# Side-chain requirements of a minibinder against RimM

The starting design was a 68-residue minibinder that laid its first and third helices against strands and loops of the ribosome maturation factor RimM from Bacilli. All complexes described here were modelled, and all binding outcomes were predicted rather than measured.

Target sequence: MTKENYFKVGTIVNTHGIRGEVKIMAITDFAADRFKKGAALQIETKQGFVPVTVQSSRLHKNMWLVLFEGVTNINEIEKYKTNDIYVYGEAREALGDDEYYYDEIIDSRVVSLSGEAIGVVSEIMTTGANDVWVVKRPGQSDALIPMIDDVVKSVDVANKLITIDVLEGLLD

Starting design: MSPRERFLRLIKRVIKKLLERLKREAEERGESDDIYRRLKKRAEKIFKEKNPEAHIKLLIELIRALKR

The two are predicted to dock like this:
């Protein structure tokens, strides 16, 4: 079974209460949207992905307490303890223009407008401002590439290739 | 060193390089250095902070000034 187009959003770490709520440790930047009522998720098991739909959720002590539709007692869900939970790609929310998921950018090759290799994106600094990509360069200091049109000229997510305008002083 | 401290060190270095370029280009063209002076003064205040957001905003403004 392939995991193509499945994106991990958390791990079921325990059950909660007798009605079959699960306690999920989320690993996604979009946790609130992923666990809203009606969200379609997939539990990974040895037999494959089991589709579930969120009936309710609430945040408790940095963990999500989630009840799935059709689950009425702990016995129905306890077997999924320690299993990872995913969203399938069609349920992955569309981003606006010039927005990208983390996995679309990390490990992308970065080249100049002339095609000269710069490096590979290793980290993303996210603040209240535009994102900045940290680019590892062989034998050189890291480069900091702000995600703005003045610098980033194209992002080819399918080929993991980013093209930038190299300004004097930007890479030093 | 923490990842935040490493980032602040790197971005300060880049900001300083871009400020030098901004000053040099104004001098070569015989133009006012008003933009350079304003951004330099702001950089001096920002460099005293441990705030990546402020550093990133300054970096972006510098890049846009250089591309005008």

On helix 1, Phe7, Leu10 and Ile11 gathered around the target's Leu144, while positions 14 to 24 followed its C-terminal loop. Helix 3 ran from the target's Thr127 past Pro146 to Asp150 and Asp165, presenting Ile56, Leu59, Ile60 and Ile63 before ending in salt bridges from Arg64 and Lys67. Throughout, residues numbered above 100 belong to the target and the rest to the binder. Each variant was made from the best design so far, termed the baseline.

## 1. E53R and I63V

Engineered into the starting design, E53R and I63V loosened predicted binding. Arg53 touched Thr127 instead of Gly128 and Ala129, and the shorter Val63 gave up Pro146 and Val151 while picking up Ile148. Either mutation could have been responsible, and neither was kept.

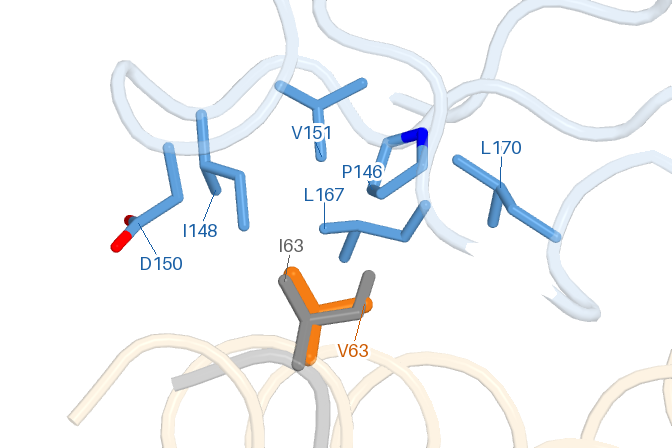
I63V near Pro146, Val151 and Leu167, with the old side chain in gray, the new in orange and target residues in blue. Throughout, dashed lines are the polar contacts of just the one model drawn; the discussion ignores those that don't recur across predictions.

## 2. I56V

The I56V variant bound more tightly than the baseline in the model. Valine retained Ala129 and Val132 but released Thr127, which the binder's Pro52 now touched. Removing a methylene group may have let the helix settle more comfortably against this loop. The variant became the baseline.

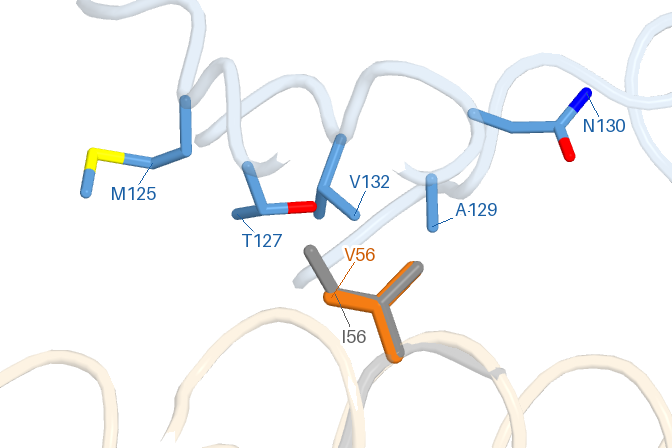
I56V beside target residues Thr127, Ala129 and Val132.

## 3. R21A, E53Q, L59V and I60E

The predicted consequence of R21A, E53Q, L59V and I60E was greatly weakened binding. Ala21 lost the hydrogen bond to the Glu168 backbone, Val59 scarcely reached Pro146, and Glu60 placed a charge against nonpolar Ile148. New hydrogen bonds from Gln53 to the Gly128 backbone and from Glu60 to Asn130 apparently could not compensate, and the baseline stood.

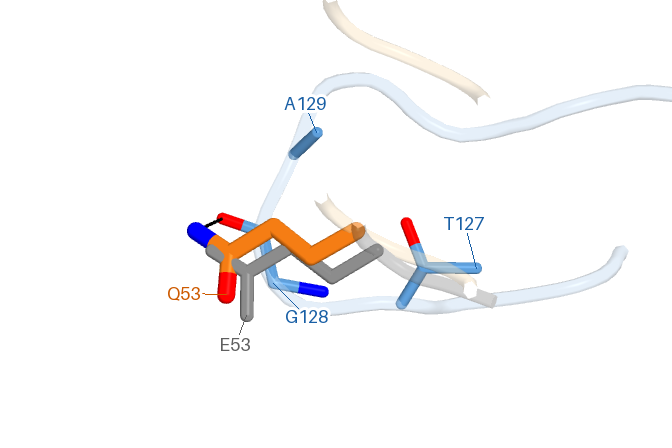
E53Q beside target residues Thr127, Gly128 and Ala129.

## 4. K17R, R21N, I35E and P52L

Together, K17R, R21N, I35E and P52L were expected to improve binding. Arg17 exchanged lysine's salt bridge with Asp172 for a hydrogen bond to the Gly169 backbone, plausibly because guanidinium pairs well with loop carbonyls. Asn21 kept the bond to the Glu168 backbone, Leu52 still touched Thr127, and position 35 made no lasting target contact. All four mutations were carried forward, their individual contributions unresolved.

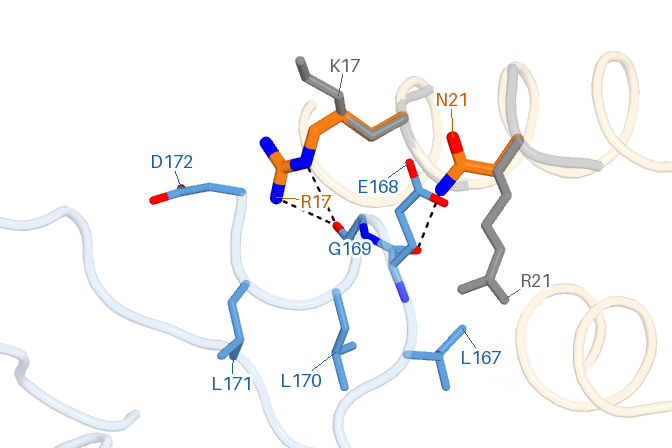
K17R and R21N along the target loop from Leu167 to Asp172.

## 5. R17E and L59F

In this model, R17E and L59F appeared to leave the binder worse at binding RimM. Phe59 reached beyond Pro146 to Val132, Leu144 and Leu170, but Glu17 lost the bond to Gly169 and brought a negative charge near Asp172. That change may have outweighed the broader packing. The pair was discarded.

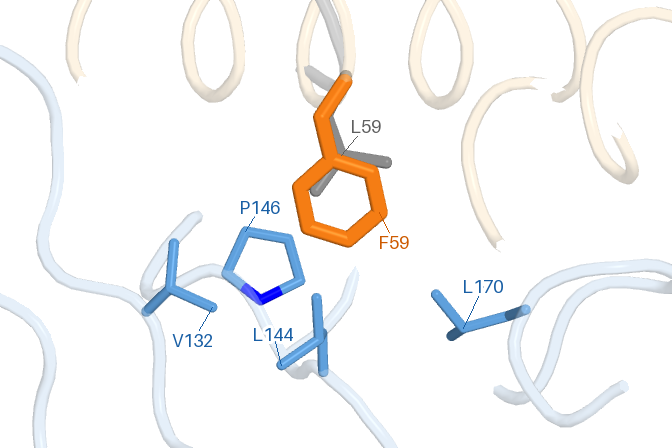
L59F among target residues Val132, Leu144, Pro146 and Leu170.

## 6. I60V

With I60V, affinity was predicted to stay about the same. Valine held on to Ile148 while losing Asn130 and Pro146, suggesting that those lost contacts contributed little from this position. The baseline retained isoleucine.

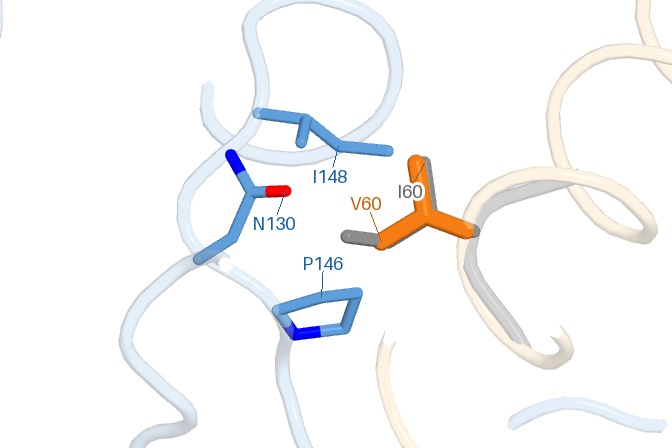
I60V beside target residues Asn130, Pro146 and Ile148.

## 7. R13L, R17L, L52W and I60R

Introduced into the baseline, R13L, R17L, L52W and I60R sharply loosened predicted binding. The variant could not be placed reliably, so its contacts were unknown. Arg13 had only grazed Ser141, but leucine could not reproduce Arg17's hydrogen bond, tryptophan added bulk near Thr127, and arginine put charge where Ile60 had met Pro146 and Ile148. None was adopted.

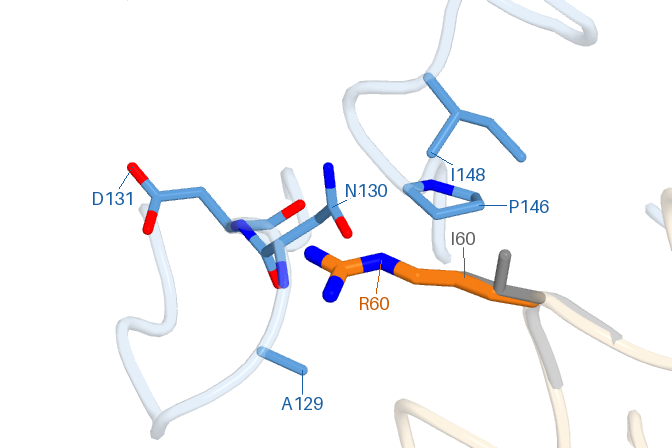
I60R, laid onto the earlier design's pose, near target residues Asn130, Pro146 and Ile148.

## 8. N21R and L52P

The variant carrying N21R and L52P bound about as well as the baseline in the model. Both mutations restored starting residues, preserving the bond to the Glu168 backbone and the contact with Thr127. By inference, the gain in variant 4 owed more to K17R, although I35E was not excluded. The baseline was unchanged.

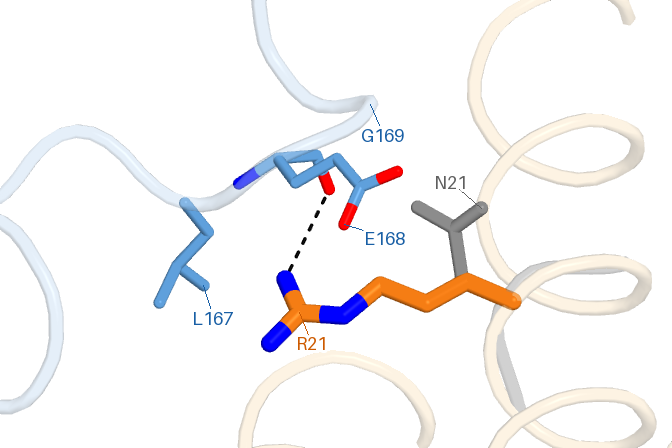
N21R beside target residues Leu167, Glu168 and Gly169.

## 9. P3R and L59F

The computed consequence of P3R and L59F was strengthened binding. Where proline had made no stable contact, Arg3 formed a salt bridge with Glu123. Phe59 spanned Leu144, Pro146 and Leu170, a nonpolar patch suited to an aromatic ring, whereas leucine had reached only Pro146. Both mutations entered the baseline. Neither was tested alone, but the result pointed to R17E as the likelier liability in variant 5.

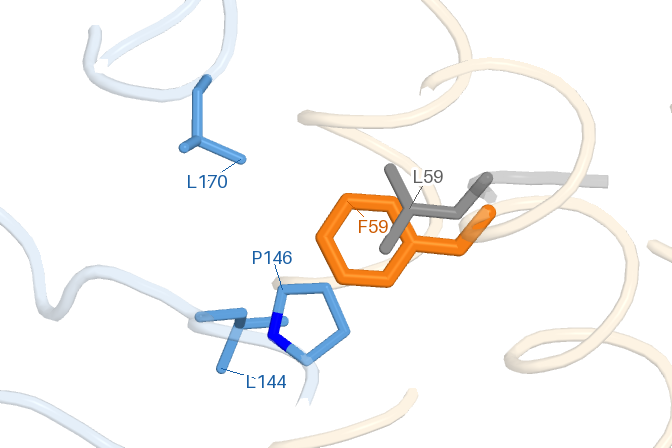
L59F among target residues Leu144, Pro146 and Leu170.

## 10. R3F, E53K, V56Y and R64Q

R3F, E53K, V56Y and R64Q were expected to weaken binding severely. No dependable complex emerged, but the mutations removed the charges that had paired with Glu123 and Asp150 and reversed the charge beside Gly128. Tyrosine may also have been too large for the site valine had occupied. The set was rejected.

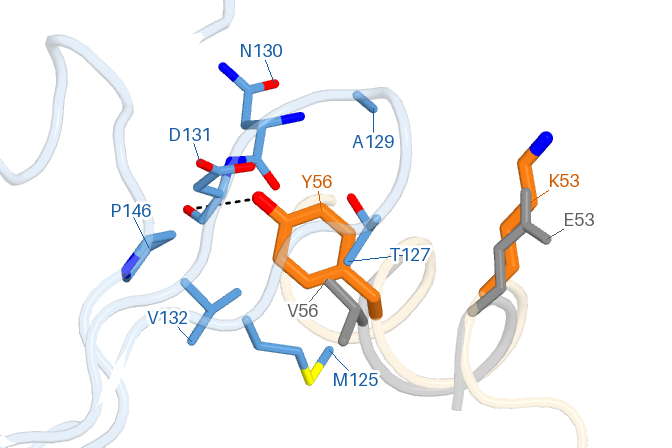
V56Y and E53K near target residues Thr127, Ala129 and Val132.

## 11. R3K and K67E

With R3K and K67E, affinity was predicted to decrease. Lys3 touched Glu123 without forming arginine's salt bridge. Glu67 lost the hydrogen bond to the Asp150 backbone and faced its former salt-bridge partner, Asp165, with a like charge. Both changes plausibly worsened the match to this acidic surface, and the baseline stood.

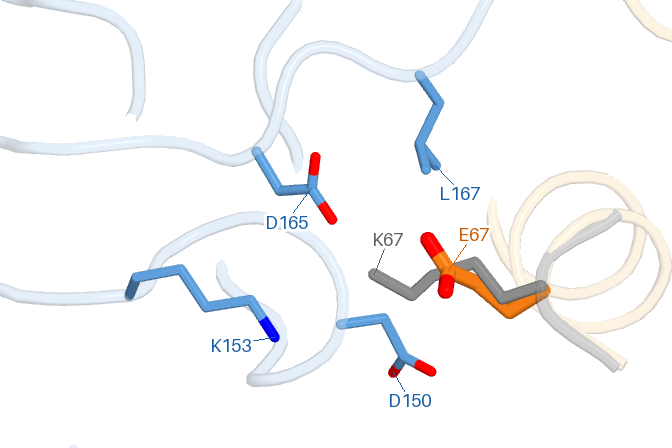
K67E among target residues Asp150, Lys153, Asp165 and Leu167.

## 12. L10Y, N21Y, E53T and V56M

In this model, L10Y, N21Y, E53T and V56M appeared to leave the binder far worse at binding RimM. Its placement was too uncertain for contacts to explain the result. Larger side chains facing Leu144, Glu168 and Val132 may have crowded the interface, while the role of Thr53 was unclear. None was retained.

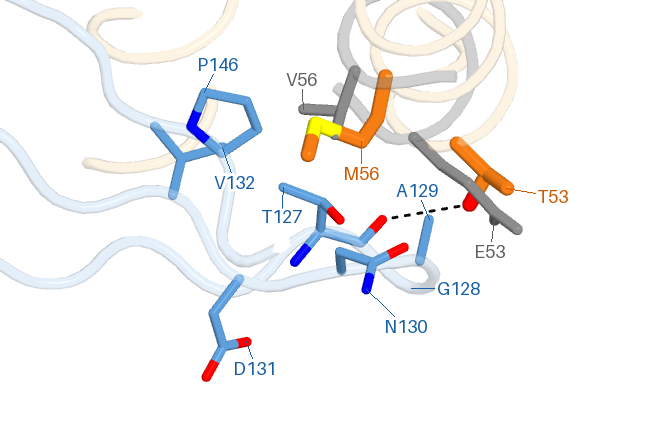
V56M and E53T near target residues Thr127, Gly128, Ala129 and Val132.

## 13. K57V

Built into the baseline, K57V roughly preserved predicted binding. Lysine had rested against Ala129, which valine only brushed, suggesting that this contact was peripheral. The mutation was not carried forward.

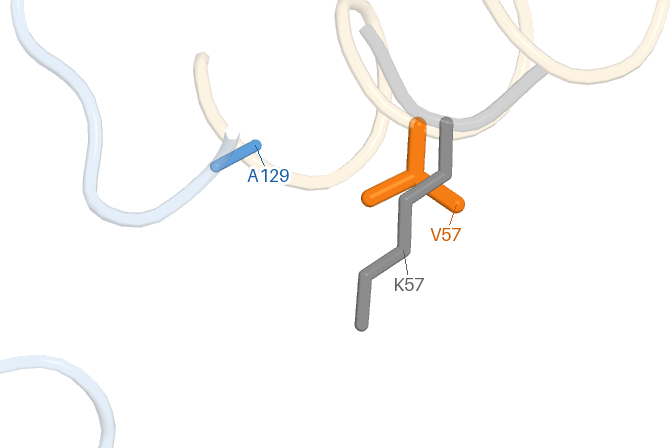
K57V beside target residue Ala129.

## 14. R3K, V14A, L52F and I63K

The variant combining R3K, V14A, L52F and I63K bound far more weakly than the baseline in the model, and no trustworthy arrangement was found. Lys63 would probably have been costly to bury among Pro146, Val151 and Leu167. However, the changes facing Glu123, Leu170 and Thr127 could also have contributed. All were discarded.

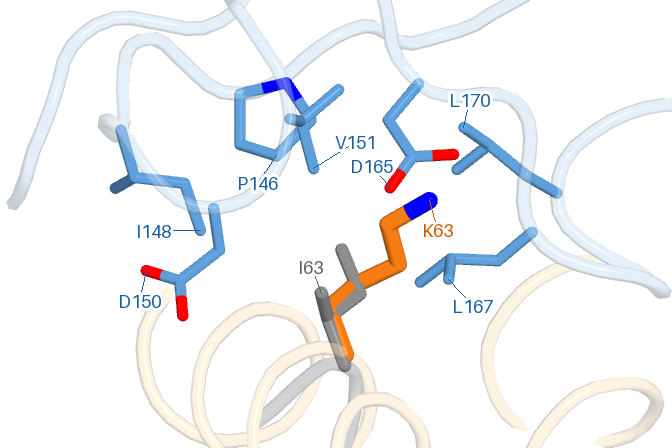
I63K, laid onto the earlier design's pose, near target residues Pro146, Val151 and Leu167.

## 15. I11L

The predicted consequence of I11L was essentially preserved binding. Leucine met Leu144 as isoleucine had, so this nonpolar contact seemed to tolerate either branching pattern. Ile11 remained in the baseline.

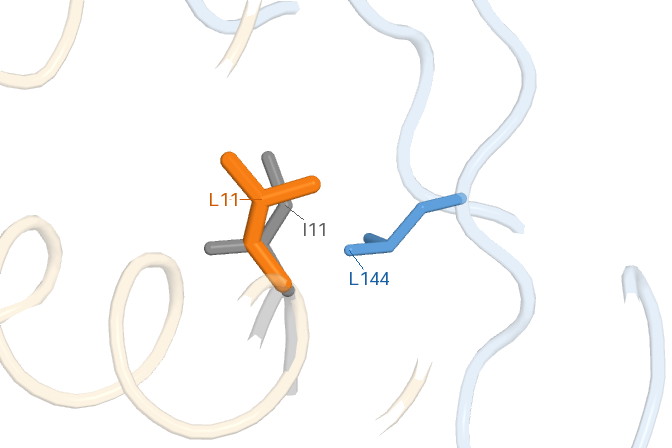
I11L beside target residue Leu144.

## 16. L18M

L18M was expected to weaken binding. Leucine had lain against Gly169, whereas methionine merely skimmed Glu168 and Gly169. Elsewhere, the binder's Val14 lost Leu170 and Arg6 lost a salt bridge with Asp142, although Arg3 and Leu10 gained contacts. Branched leucine may have supported the loop better than flexible methionine, and it was retained.

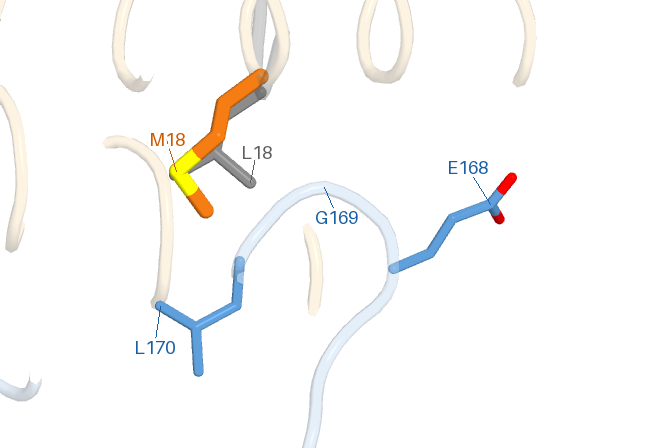
L18M beside target residues Glu168, Gly169 and Leu170.

## The resulting design and the preferences of RimM

Variant 9 was the best design overall, with a confidently modelled interface and far better predicted binding than the start. It carried P3R, K17R, R21N, I35E, P52L, I56V and L59F.

Final design: MSRRERFLRLIKRVIKRLLENLKREAEERGESDDEYRRLKKRAEKIFKEKNLEAHVKLFIELIRALKR

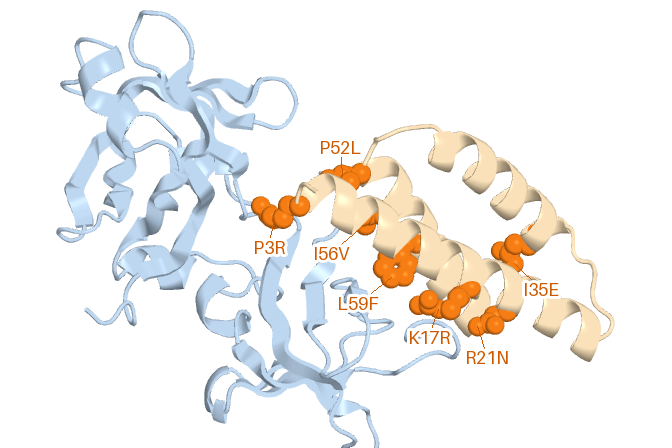
The whole final complex, with the target in pale blue, the binder in pale orange and side chains that differ from the start as orange spheres.

The predictions favored a nonpolar centre, with binder residues Phe7, Leu10 and Ile11 around the target's Leu144, Phe59 spanning Leu144, Pro146 and Leu170, and Ile60 and Ile63 covering Ile148, Val151 and Leu167. Single mutations gave the firmest evidence, supporting compact valine at position 56 and leucine at 18, while allowing leucine at 11 and valine at 57 or 60.

Around this centre, the favored designs offered basic side chains to the target's acids and backbone: Arg3 to Glu123, Arg17 to the Gly169 loop, Arg64 to Asp150 and Lys67 to Asp165. Position 21 could bond to the Glu168 backbone through either asparagine or arginine. The predictions argued against acidic residues at 17 or 67, charges at 60 or 63, and bulky residues at 56, although each of these cautions rested on variants carrying more than one mutation.